User: The target is small ribosomal subunit protein bS6 from Actinomycetota: MRRYEMMIIVTDTLEEEAAVAAFDRAKDILAQQGGTLLDEAWWGRRKLAYEINKRDFGYYGVLDFEGTSEAVAELERLLKISDDIVRFKTVRPEIRVRASA

The starting binder is an antibody Fv: VH: EVQLVESGGGLVQPGRSLRLSCTASGFILSWWTIDWVRQAPGKGLEWVAEIQEIDAGHHTEYAESVKGRFTISRDDSKSIVYLQMNSLRTEDTALYYCTRVTRFYIDDVTVKAMSVWGKGTTVTVSS VL: DIQMTQSPSSVSASVGDRVTITCRASQSISSYLNWYQQKPGKAPKLLIYKASRLRSGVPSRFSGSGSGTDFTLTISSLQPEDFASYFCQQTYSYPWTFGGGTKVEME

The two are predicted to dock like this:
Amino acid sequence: MRRYEMMIIVTDTLEEEAAVAAFDRAKDILAQQGGTLLDEAWWGRRKLAYEINKRDFGYYGVLDFEGTSEAVAELERLLKISDDIVRFKTVRPEIRVRASA
Amino acid sequence: EVQLVESGGGLVQPGRSLRLSCTASGFILSWWTIDWVRQAPGKGLEWVAEIQEIDAGHHTEYAESVKGRFTISRDDSKSIVYLQMNSLRTEDTALYYCTRVTRFYIDDVTVKAMSVWGKGTTVTVSS
Amino acid sequence: DIQMTQSPSSVSASVGDRVTITCRASQSISSYLNWYQQKPGKAPKLLIYKASRLRSGVPSRFSGSGSGTDFTLTISSLQPEDFASYFCQQTYSYPWTFGGGTKVEME
């Protein structure tokens, strides 16, 4: 229904395969909730930005998808309780960035 | 909707400079790698340059044919990627596309592909 | 630099034909190969990534195969909208390089 982007940061205490599995579980949850993945970007292991809590590194992945607000709420709920997810951020479809004329 | 719109092309003499802009809309530019690809009239595609997402330390890569003459940069607060083209040559004449790069992790490797393309802006370098 | 050699440079075909396009890399690129479609006056469109993975929304009549140095794009039954140019691209190592393209045109 609406377009969303979500950045997910997985703990660097995992090996990359396990970190990707956590990212893949988020994609699975999205599909189970009726969302459609449109694009993705796995950044791999990156140094955390200077405004992030205490951790030096994390695994970053981005999901570009369509879904209902209920699907996003359930995905966010499950990410919040996961021990492997350091942080996530969702951008909602009501934020518009205009192309320059 | 996700869009990339290129601008800044034009007719310019050899040895001169031109700056292309790629304006992103409908997505968070700082989260994505952006590449420039060009296509000479009636010819195939040639990769030109890449700038990685902000948290990758602004890593850039260039085709050998443009190294030292072209500079890719980004201003994520304005949702714009630039291609500064100095010391232009006639062989730089092309339609210049801006592209958003996806990264797929599959079978323990990351594969890059250009998943979103702009319409291009034409650069003509001639006397 | 890894050179990508595409063949044929053009093919004349009719609706319903099977069309096969090949791409050869000058050295092994494992499976780091993408295919793009470009219609006249339009930007390229990603069809296939990692040699054989079909992008979401791309019709199943398109398929890709190969690894190492030899790769194939196949259109199993050509449709009117498939008349276009097709490009392979390696993303194994910088600089990313494209094949020279194959134009699929109406007989």
């Amino acid at each position: 229904m609406r377009r969303y982007e979500m950045m997910i940061i997985v703990t660097d205490t995992l090996e990359e395969e396990a970190a990707v599995a956590a990212f893949d579980r988020a994609k699975d949850i999205l599909a189970q909730q009726g969302g459609t993945l449109l694009d993705e970007a796995w950044w791999g292991r990156r140094k955390l930005a200077y405004e992030i809590n205490k951790r030096d590194f994390g695994y970053y992945g981005v999901l570009d998808f369509e879904g209902t607000s209920e699907a996003v709420a359930e995905l966010e709920r499950l990410l919040k309780i996961s021990d492997d997810i350091v942080r996530f951020k969702t951008v909602r479809p009501e934020i518009r960035v205009r192309a320059s004329a | 909707e996700v869009q990339l719109v290129e601008s800044g092309g034009g007719l310019v003499q050899p040895g001169r400079s031109l700056r292309l802009s790629c304006t992103a809309s409908g997505f968070i530019l700082s989260w994505w790698t952006i590449d420039w690809v060009r296509q000479a009239p009636g010819k195939g595609l040639e990769w030109v340059a890449e700038i990685q997402e902000i948290d990758a330390g602004h890593h850039t890569e260039y085709a050998e044919s443009v190294k030292g003459r072209f500079t890719i940069s980004r201003d994520d607060s304005k949702s714009i990627v630039y291609l500064q083209m100095n010391s232009l040559r006639t062989e730089d004449t092309a339609l210049y596309y801006c592209t958003r790069v996806t990264r797929f992790y599959i079978d323990d490797v990351t594969v890059k592909a250009m998943s979103v393309w702009g319409k291009g802006t034409t650069v003509t370098v001639s006397s | 630099d890894i050179q990508m050699t595409q063949s044929p440079s053009s093919v004349s075909a009719s609706v319903g034909d099977r069309v096969t396009i090949t791409c050869r890399a000058s050295q092994s690129i494992s499976s780091y190969l993408n295919w793009y479609q470009q219609k006249p006056g339009k930007a390229p469109k990603l069809l296939i990534y990692k040699a054989s993975r079909l992008r979401s929304g791309v019709p199943s009549r398109f398929s890709g195969s190969g690894s190492g140095t030899d790769f194939t794009l196949t259109i199993s039954s050509l449709q009117p909208e498939d008349f276009a140019s097709y490009f392979c691209q390696q993303t194994y190592s910088y600089p990313w390089t494209f094949g020279g393209g194959t134009k699929v045109e109406m007989e």

Where do they meet?

Reply: Mainly on the target's strands, where acidic Glu5, Asp39, Glu40 and Asp64 lie among Met7, Trp42, Trp43 and Val62, and on a helix bearing Glu16 and Glu17. All structures and outcomes here are predictions, not measurements. HC and LC mark the binder's heavy and light chains, each numbered sequentially rather than by an antibody scheme.

User: Each round is compared with the best design so far, the reference. What does HC Trp32Tyr do, in CDR-H1?

Reply: The tryptophan hydrogen-bonds to target Glu5 and rests against Asp39, Glu40, Ala41, Val62 and Asp64. The mutation is computed to be strongly unfavorable. No reliable bound arrangement emerges, perhaps because tyrosine cannot reproduce the indole's fit.

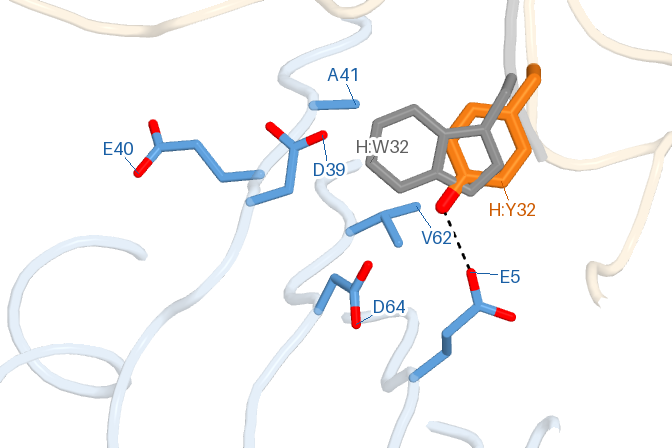
HC Trp32Tyr, old side chain gray and new orange, with target residues including Glu5, Ala41 and Val62 in blue. Each close-up shows one of several predicted models, with close polar atoms joined by dashes; only those that persist from model to model count as bonds in the text.

User: And HC Thr110Ile, in CDR-H3?

Reply: Threonine only grazes target Trp42. Isoleucine is computed to be favorable and enters the reference. It packs against Trp42, whose ring probably suits a larger, nonpolar neighbor.

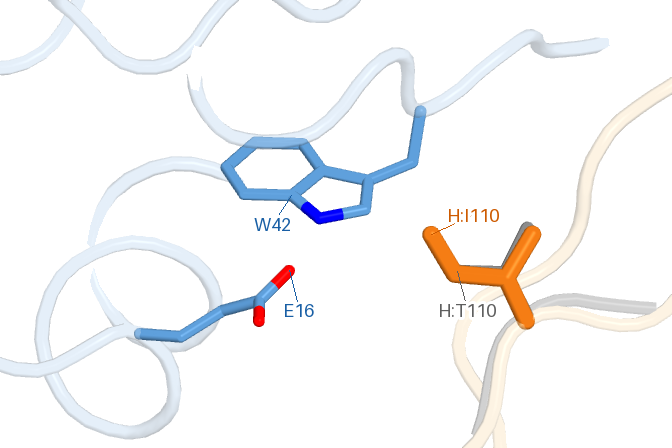
HC Thr110Ile with target Glu16 and Trp42.

User: What about HC Trp31Phe, in CDR-H1?

Reply: This tryptophan covers target Glu5, Met6, Met7, Trp43, Val62 and Val91, with a backbone hydrogen bond to Trp43. The computed effect is strongly unfavorable. The variant cannot be placed with confidence; a single ring may be too small for this broad patch.

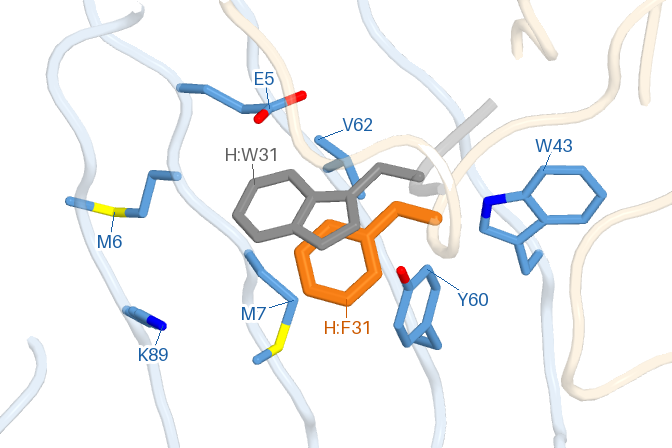
HC Trp31Phe with target Met7, Trp43 and Val62.

User: How does HC Arg103Asn fare, in CDR-H3?

Reply: Arginine pairs backbone to backbone with target Glu40 and Trp42 and touches Ala41, though it sits near the likewise positive Arg46. Replacing it is computed to be highly unfavorable. Asparagine packs against Trp42 and keeps a side-chain bond to its backbone, but their backbone pairing disappears. That loss may outweigh any relief from repulsion.

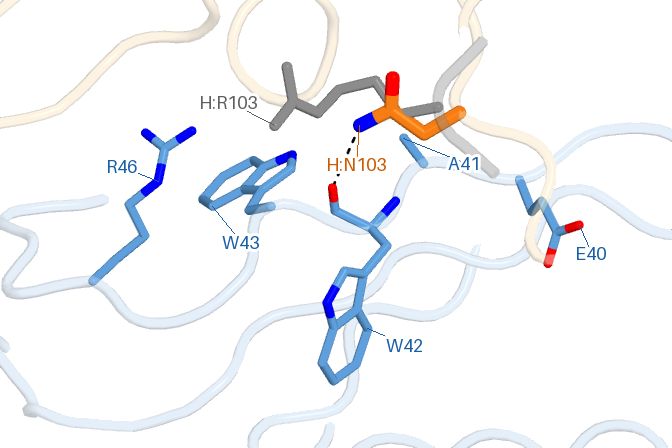
HC Arg103Asn with target Glu40, Trp42 and Arg46.

User: And HC Asp108Lys, in the same loop?

Reply: Aspartate lies near target Glu17, another negative charge. The reversal is computed to be favorable and is carried forward. Lysine rests against Glu17 without a predicted salt bridge, so the gain plausibly comes from removing repulsion.

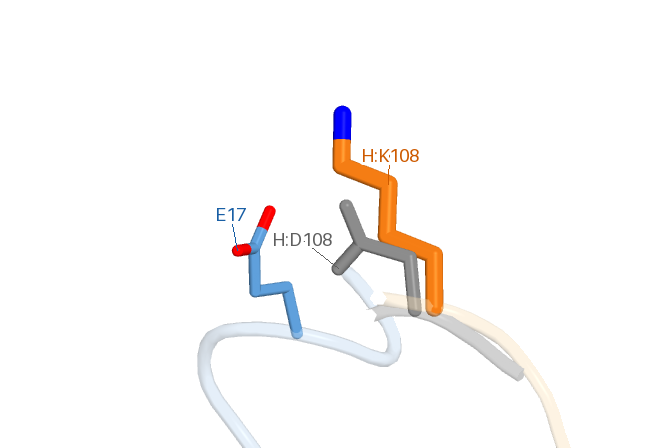
HC Asp108Lys with target Glu17.

User: What happens with HC Trp31Tyr?

Reply: Tryptophan spans the target patch that includes Met6, Met7 and Val91. Tyrosine is computed to be strongly unfavorable. It keeps the backbone bond and touches Glu5, Met7, Trp43 and Val62, but misses Met6 and Val91, suggesting that ring size matters.

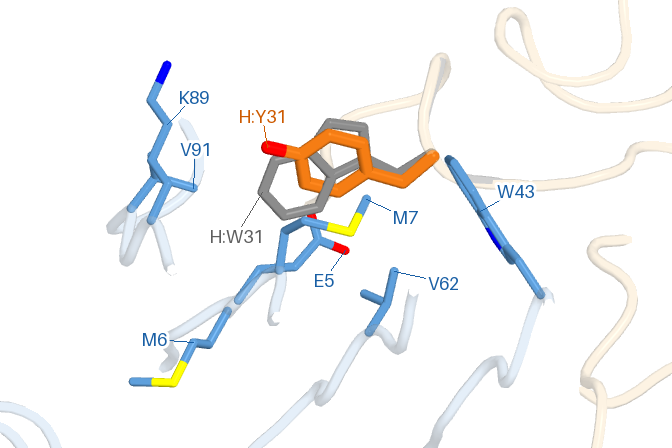
HC Trp31Tyr with target Met6, Met7, Trp43 and Val91.

User: And HC Trp32Tyr on the current reference?

Reply: The tryptophan still bonds to target Glu5 and lies against Ala41 and its neighbors. Again the mutation is computed to be highly unfavorable. No trustworthy placement results, so the CDR-H3 gains apparently cannot compensate.

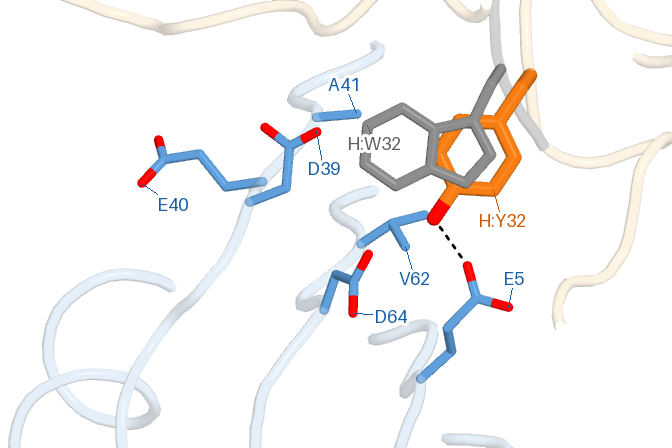
HC Trp32Tyr with target Glu5, Asp39, Ala41 and Asp64.

User: What does HC Ser30Arg do, in CDR-H1?

Reply: Serine just brushes target Trp43. This round is computed to be unfavorable. Arginine makes no closer contact, while HC Trp31 loses target Val91, so the added bulk may disturb the loop.

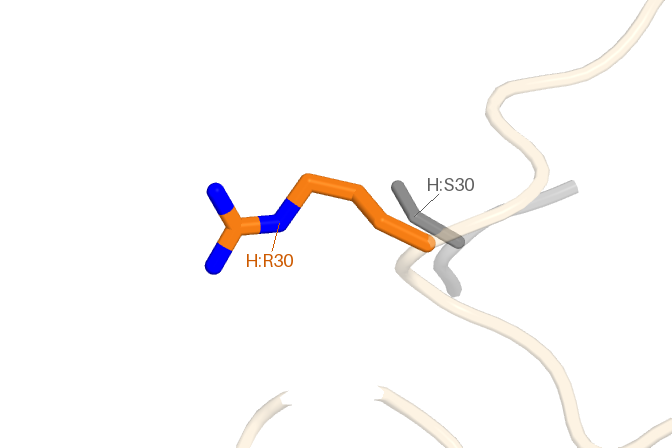
HC Ser30Arg, with no target residue close enough to draw.

User: How about HC Thr102Ser, in CDR-H3?

Reply: Threonine hydrogen-bonds to target Asp39 and the backbone of Glu40. Serine, computed to be favorable, joins the reference. It keeps only the Asp39 bond, while HC Arg103 gains packing against target Trp42. Dropping the methyl group may let the loop settle closer.

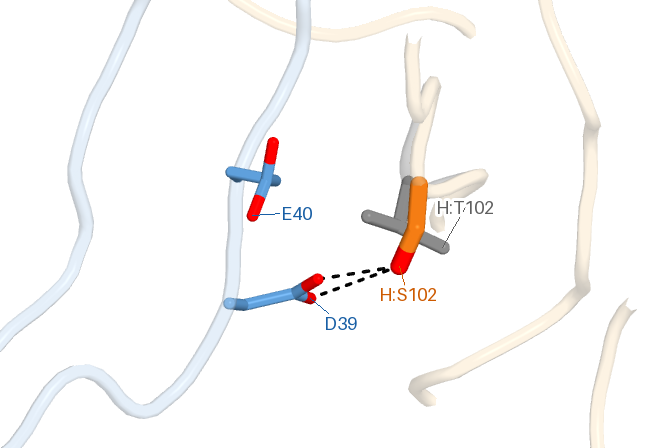
HC Thr102Ser with target Asp39 and Glu40.

User: With that serine in place, what does HC Trp31Phe do?

Reply: Tryptophan still contacts target Glu5, Met6, Met7, Trp43, Val62 and Val91. The swap is computed to be unfavorable. Phenylalanine retains the backbone bond but reaches only Met7, Trp43 and Val62, and HC Trp32 loses target Asp64. Reduced coverage is the likely cost.

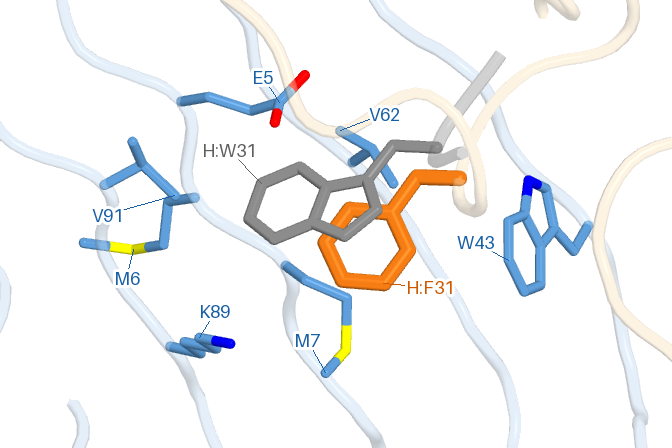
HC Trp31Phe with target Glu5, Met7, Trp43 and Val91.

User: And HC Ile28Thr, in CDR-H1?

Reply: Isoleucine leans on target Glu5 and Val91, and its backbone bonds to Glu5. The change is computed to be neutral, so the reference stands. Threonine trades that packing for another hydrogen bond to Glu5, and HC Ile54 picks up target Trp43. Gains and losses may cancel.

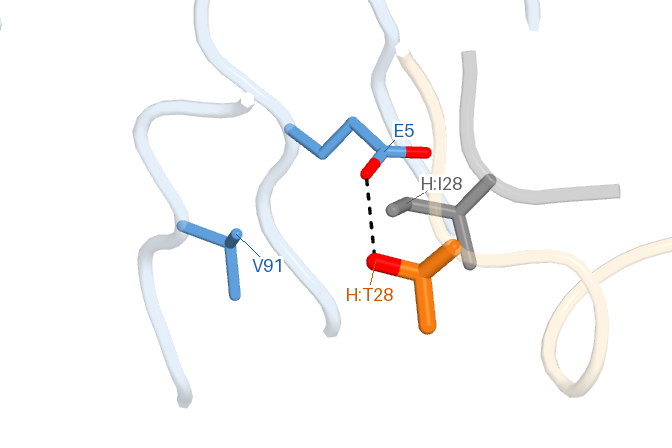
HC Ile28Thr with target Glu5 and Val91.

User: What about LC Ser56Thr, in CDR-L2?

Reply: Serine skims target Thr36, Leu37 and Leu38. The computed outcome is essentially unchanged, and serine stays. Threonine adds a hydrogen bond to the Leu37 backbone, which at the rim may merely replace one to water.

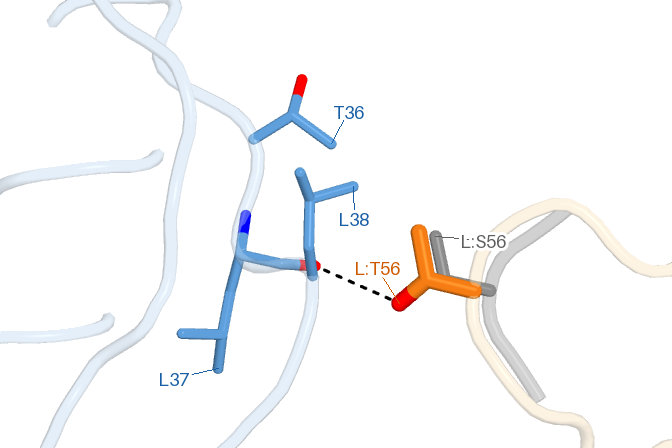
LC Ser56Thr with target Thr36, Leu37 and Leu38.

User: How does HC Phe27Met fare, in CDR-H1?

Reply: Phenylalanine has only glancing contact with target Glu5 and Pro93. Methionine is computed to be neutral and is not kept. It is equally peripheral, which may explain the result, although HC Trp32 gains packing against target Glu5, and HC Arg100 against target Asp39.

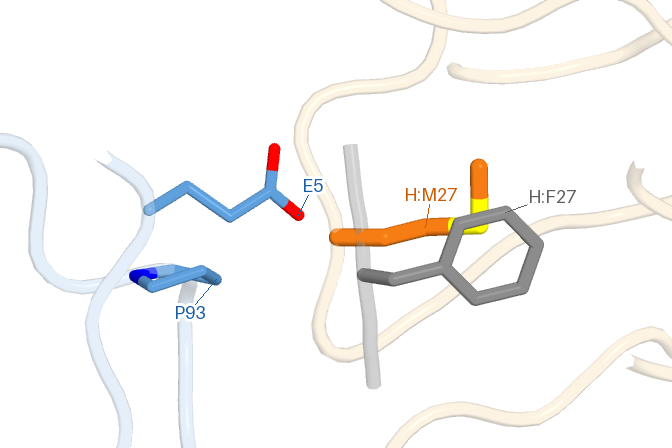
HC Phe27Met with target Glu5 and Pro93.

User: And HC Trp32Met?

Reply: The indole bonds to target Glu5 and contacts Asp39, Glu40, Ala41, Val62 and Asp64. Its replacement is computed to be strongly unfavorable. Methionine touches only Ala41, and HC Ile28 loses its packing against target Glu5. A new backbone bond from HC Tyr105 to target Glu40 seemingly cannot make up for the missing ring.

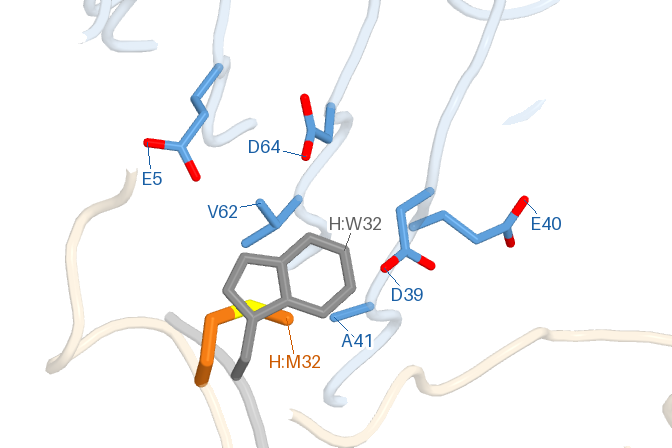
HC Trp32Met with target Glu5, Glu40, Ala41 and Val62.

User: What happens with HC Ser30Ala?

Reply: Serine hardly reaches target Trp43. Alanine is computed to be neutral, leaving the reference as it is. Its contact is just as faint, suggesting that the hydroxyl contributes little.

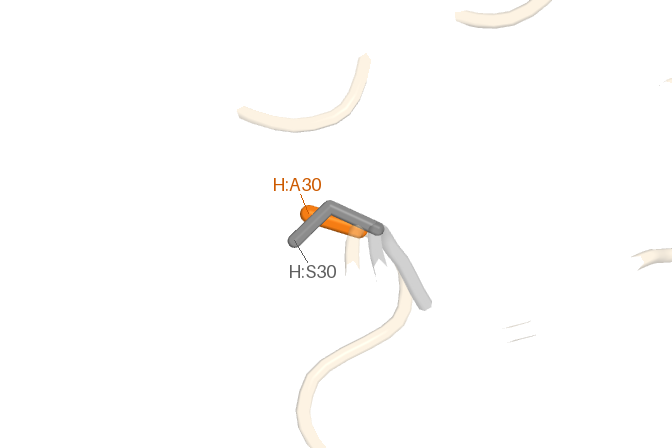
HC Ser30Ala, with no target residue near enough to show.

User: And HC Phe104His, in CDR-H3?

Reply: Phenylalanine lies against target Glu40. The mutation is computed to make little difference and is not adopted. Histidine keeps that contact and adds a hydrogen bond to Glu40, possibly offset by HC Ser102 losing its bond to target Asp39.

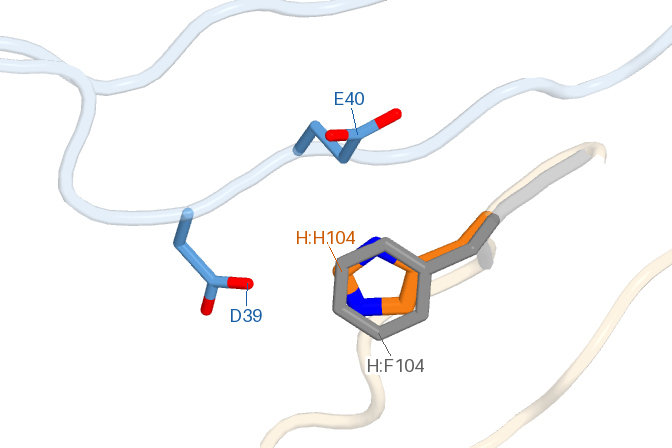
HC Phe104His with target Asp39 and Glu40.

User: Which design is best overall?

Reply: The one combining HC Thr102Ser, Asp108Lys and Thr110Ile. It is computed to be far more favorable than the start, with a confidently predicted interface: VH: EVQLVESGGGLVQPGRSLRLSCTASGFILSWWTIDWVRQAPGKGLEWVAEIQEIDAGHHTEYAESVKGRFTISRDDSKSIVYLQMNSLRTEDTALYYCTRVSRFYIDKVIVKAMSVWGKGTTVTVSS VL: DIQMTQSPSSVSASVGDRVTITCRASQSISSYLNWYQQKPGKAPKLLIYKASRLRSGVPSRFSGSGSGTDFTLTISSLQPEDFASYFCQQTYSYPWTFGGGTKVEME

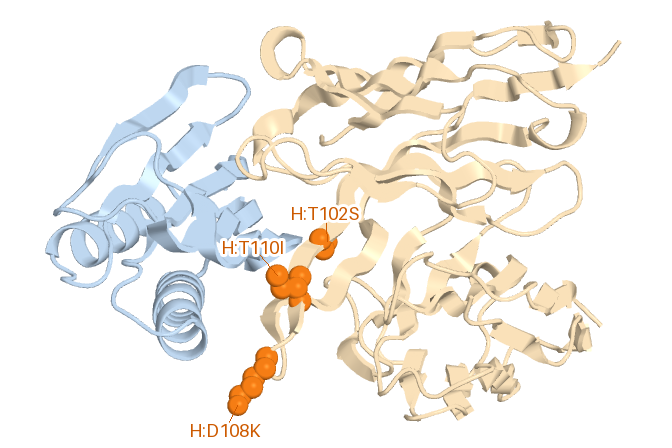
The final complex, target pale blue and binder pale orange, with side chains that differ from the start as orange spheres.

User: What does this target want from a binder?

Reply: The predictions favor tryptophan at both HC 31 and HC 32, the first covering the target's Met7 and Val91 patch, the second lying over Ala41 while bonding to Glu5. In CDR-H3, they favor HC Arg103 pairing with the target's backbone at Glu40 and Trp42, a small serine at HC 102, nonpolar isoleucine at HC 110 against target Trp42, and lysine at HC 108 beside target Glu17. Modelled salt bridges from HC Arg100 to target Asp39 and Asp64, and from HC Glu53 to target Arg46, accompany these contacts, though no round tests them.

Extra hydrogen bonds from HC 28, HC 104 or LC 56 bring no predicted gain. The predictions argue against smaller replacements for either tryptophan, asparagine at HC 103, bulky arginine at HC 30, and a negative charge facing target Glu17.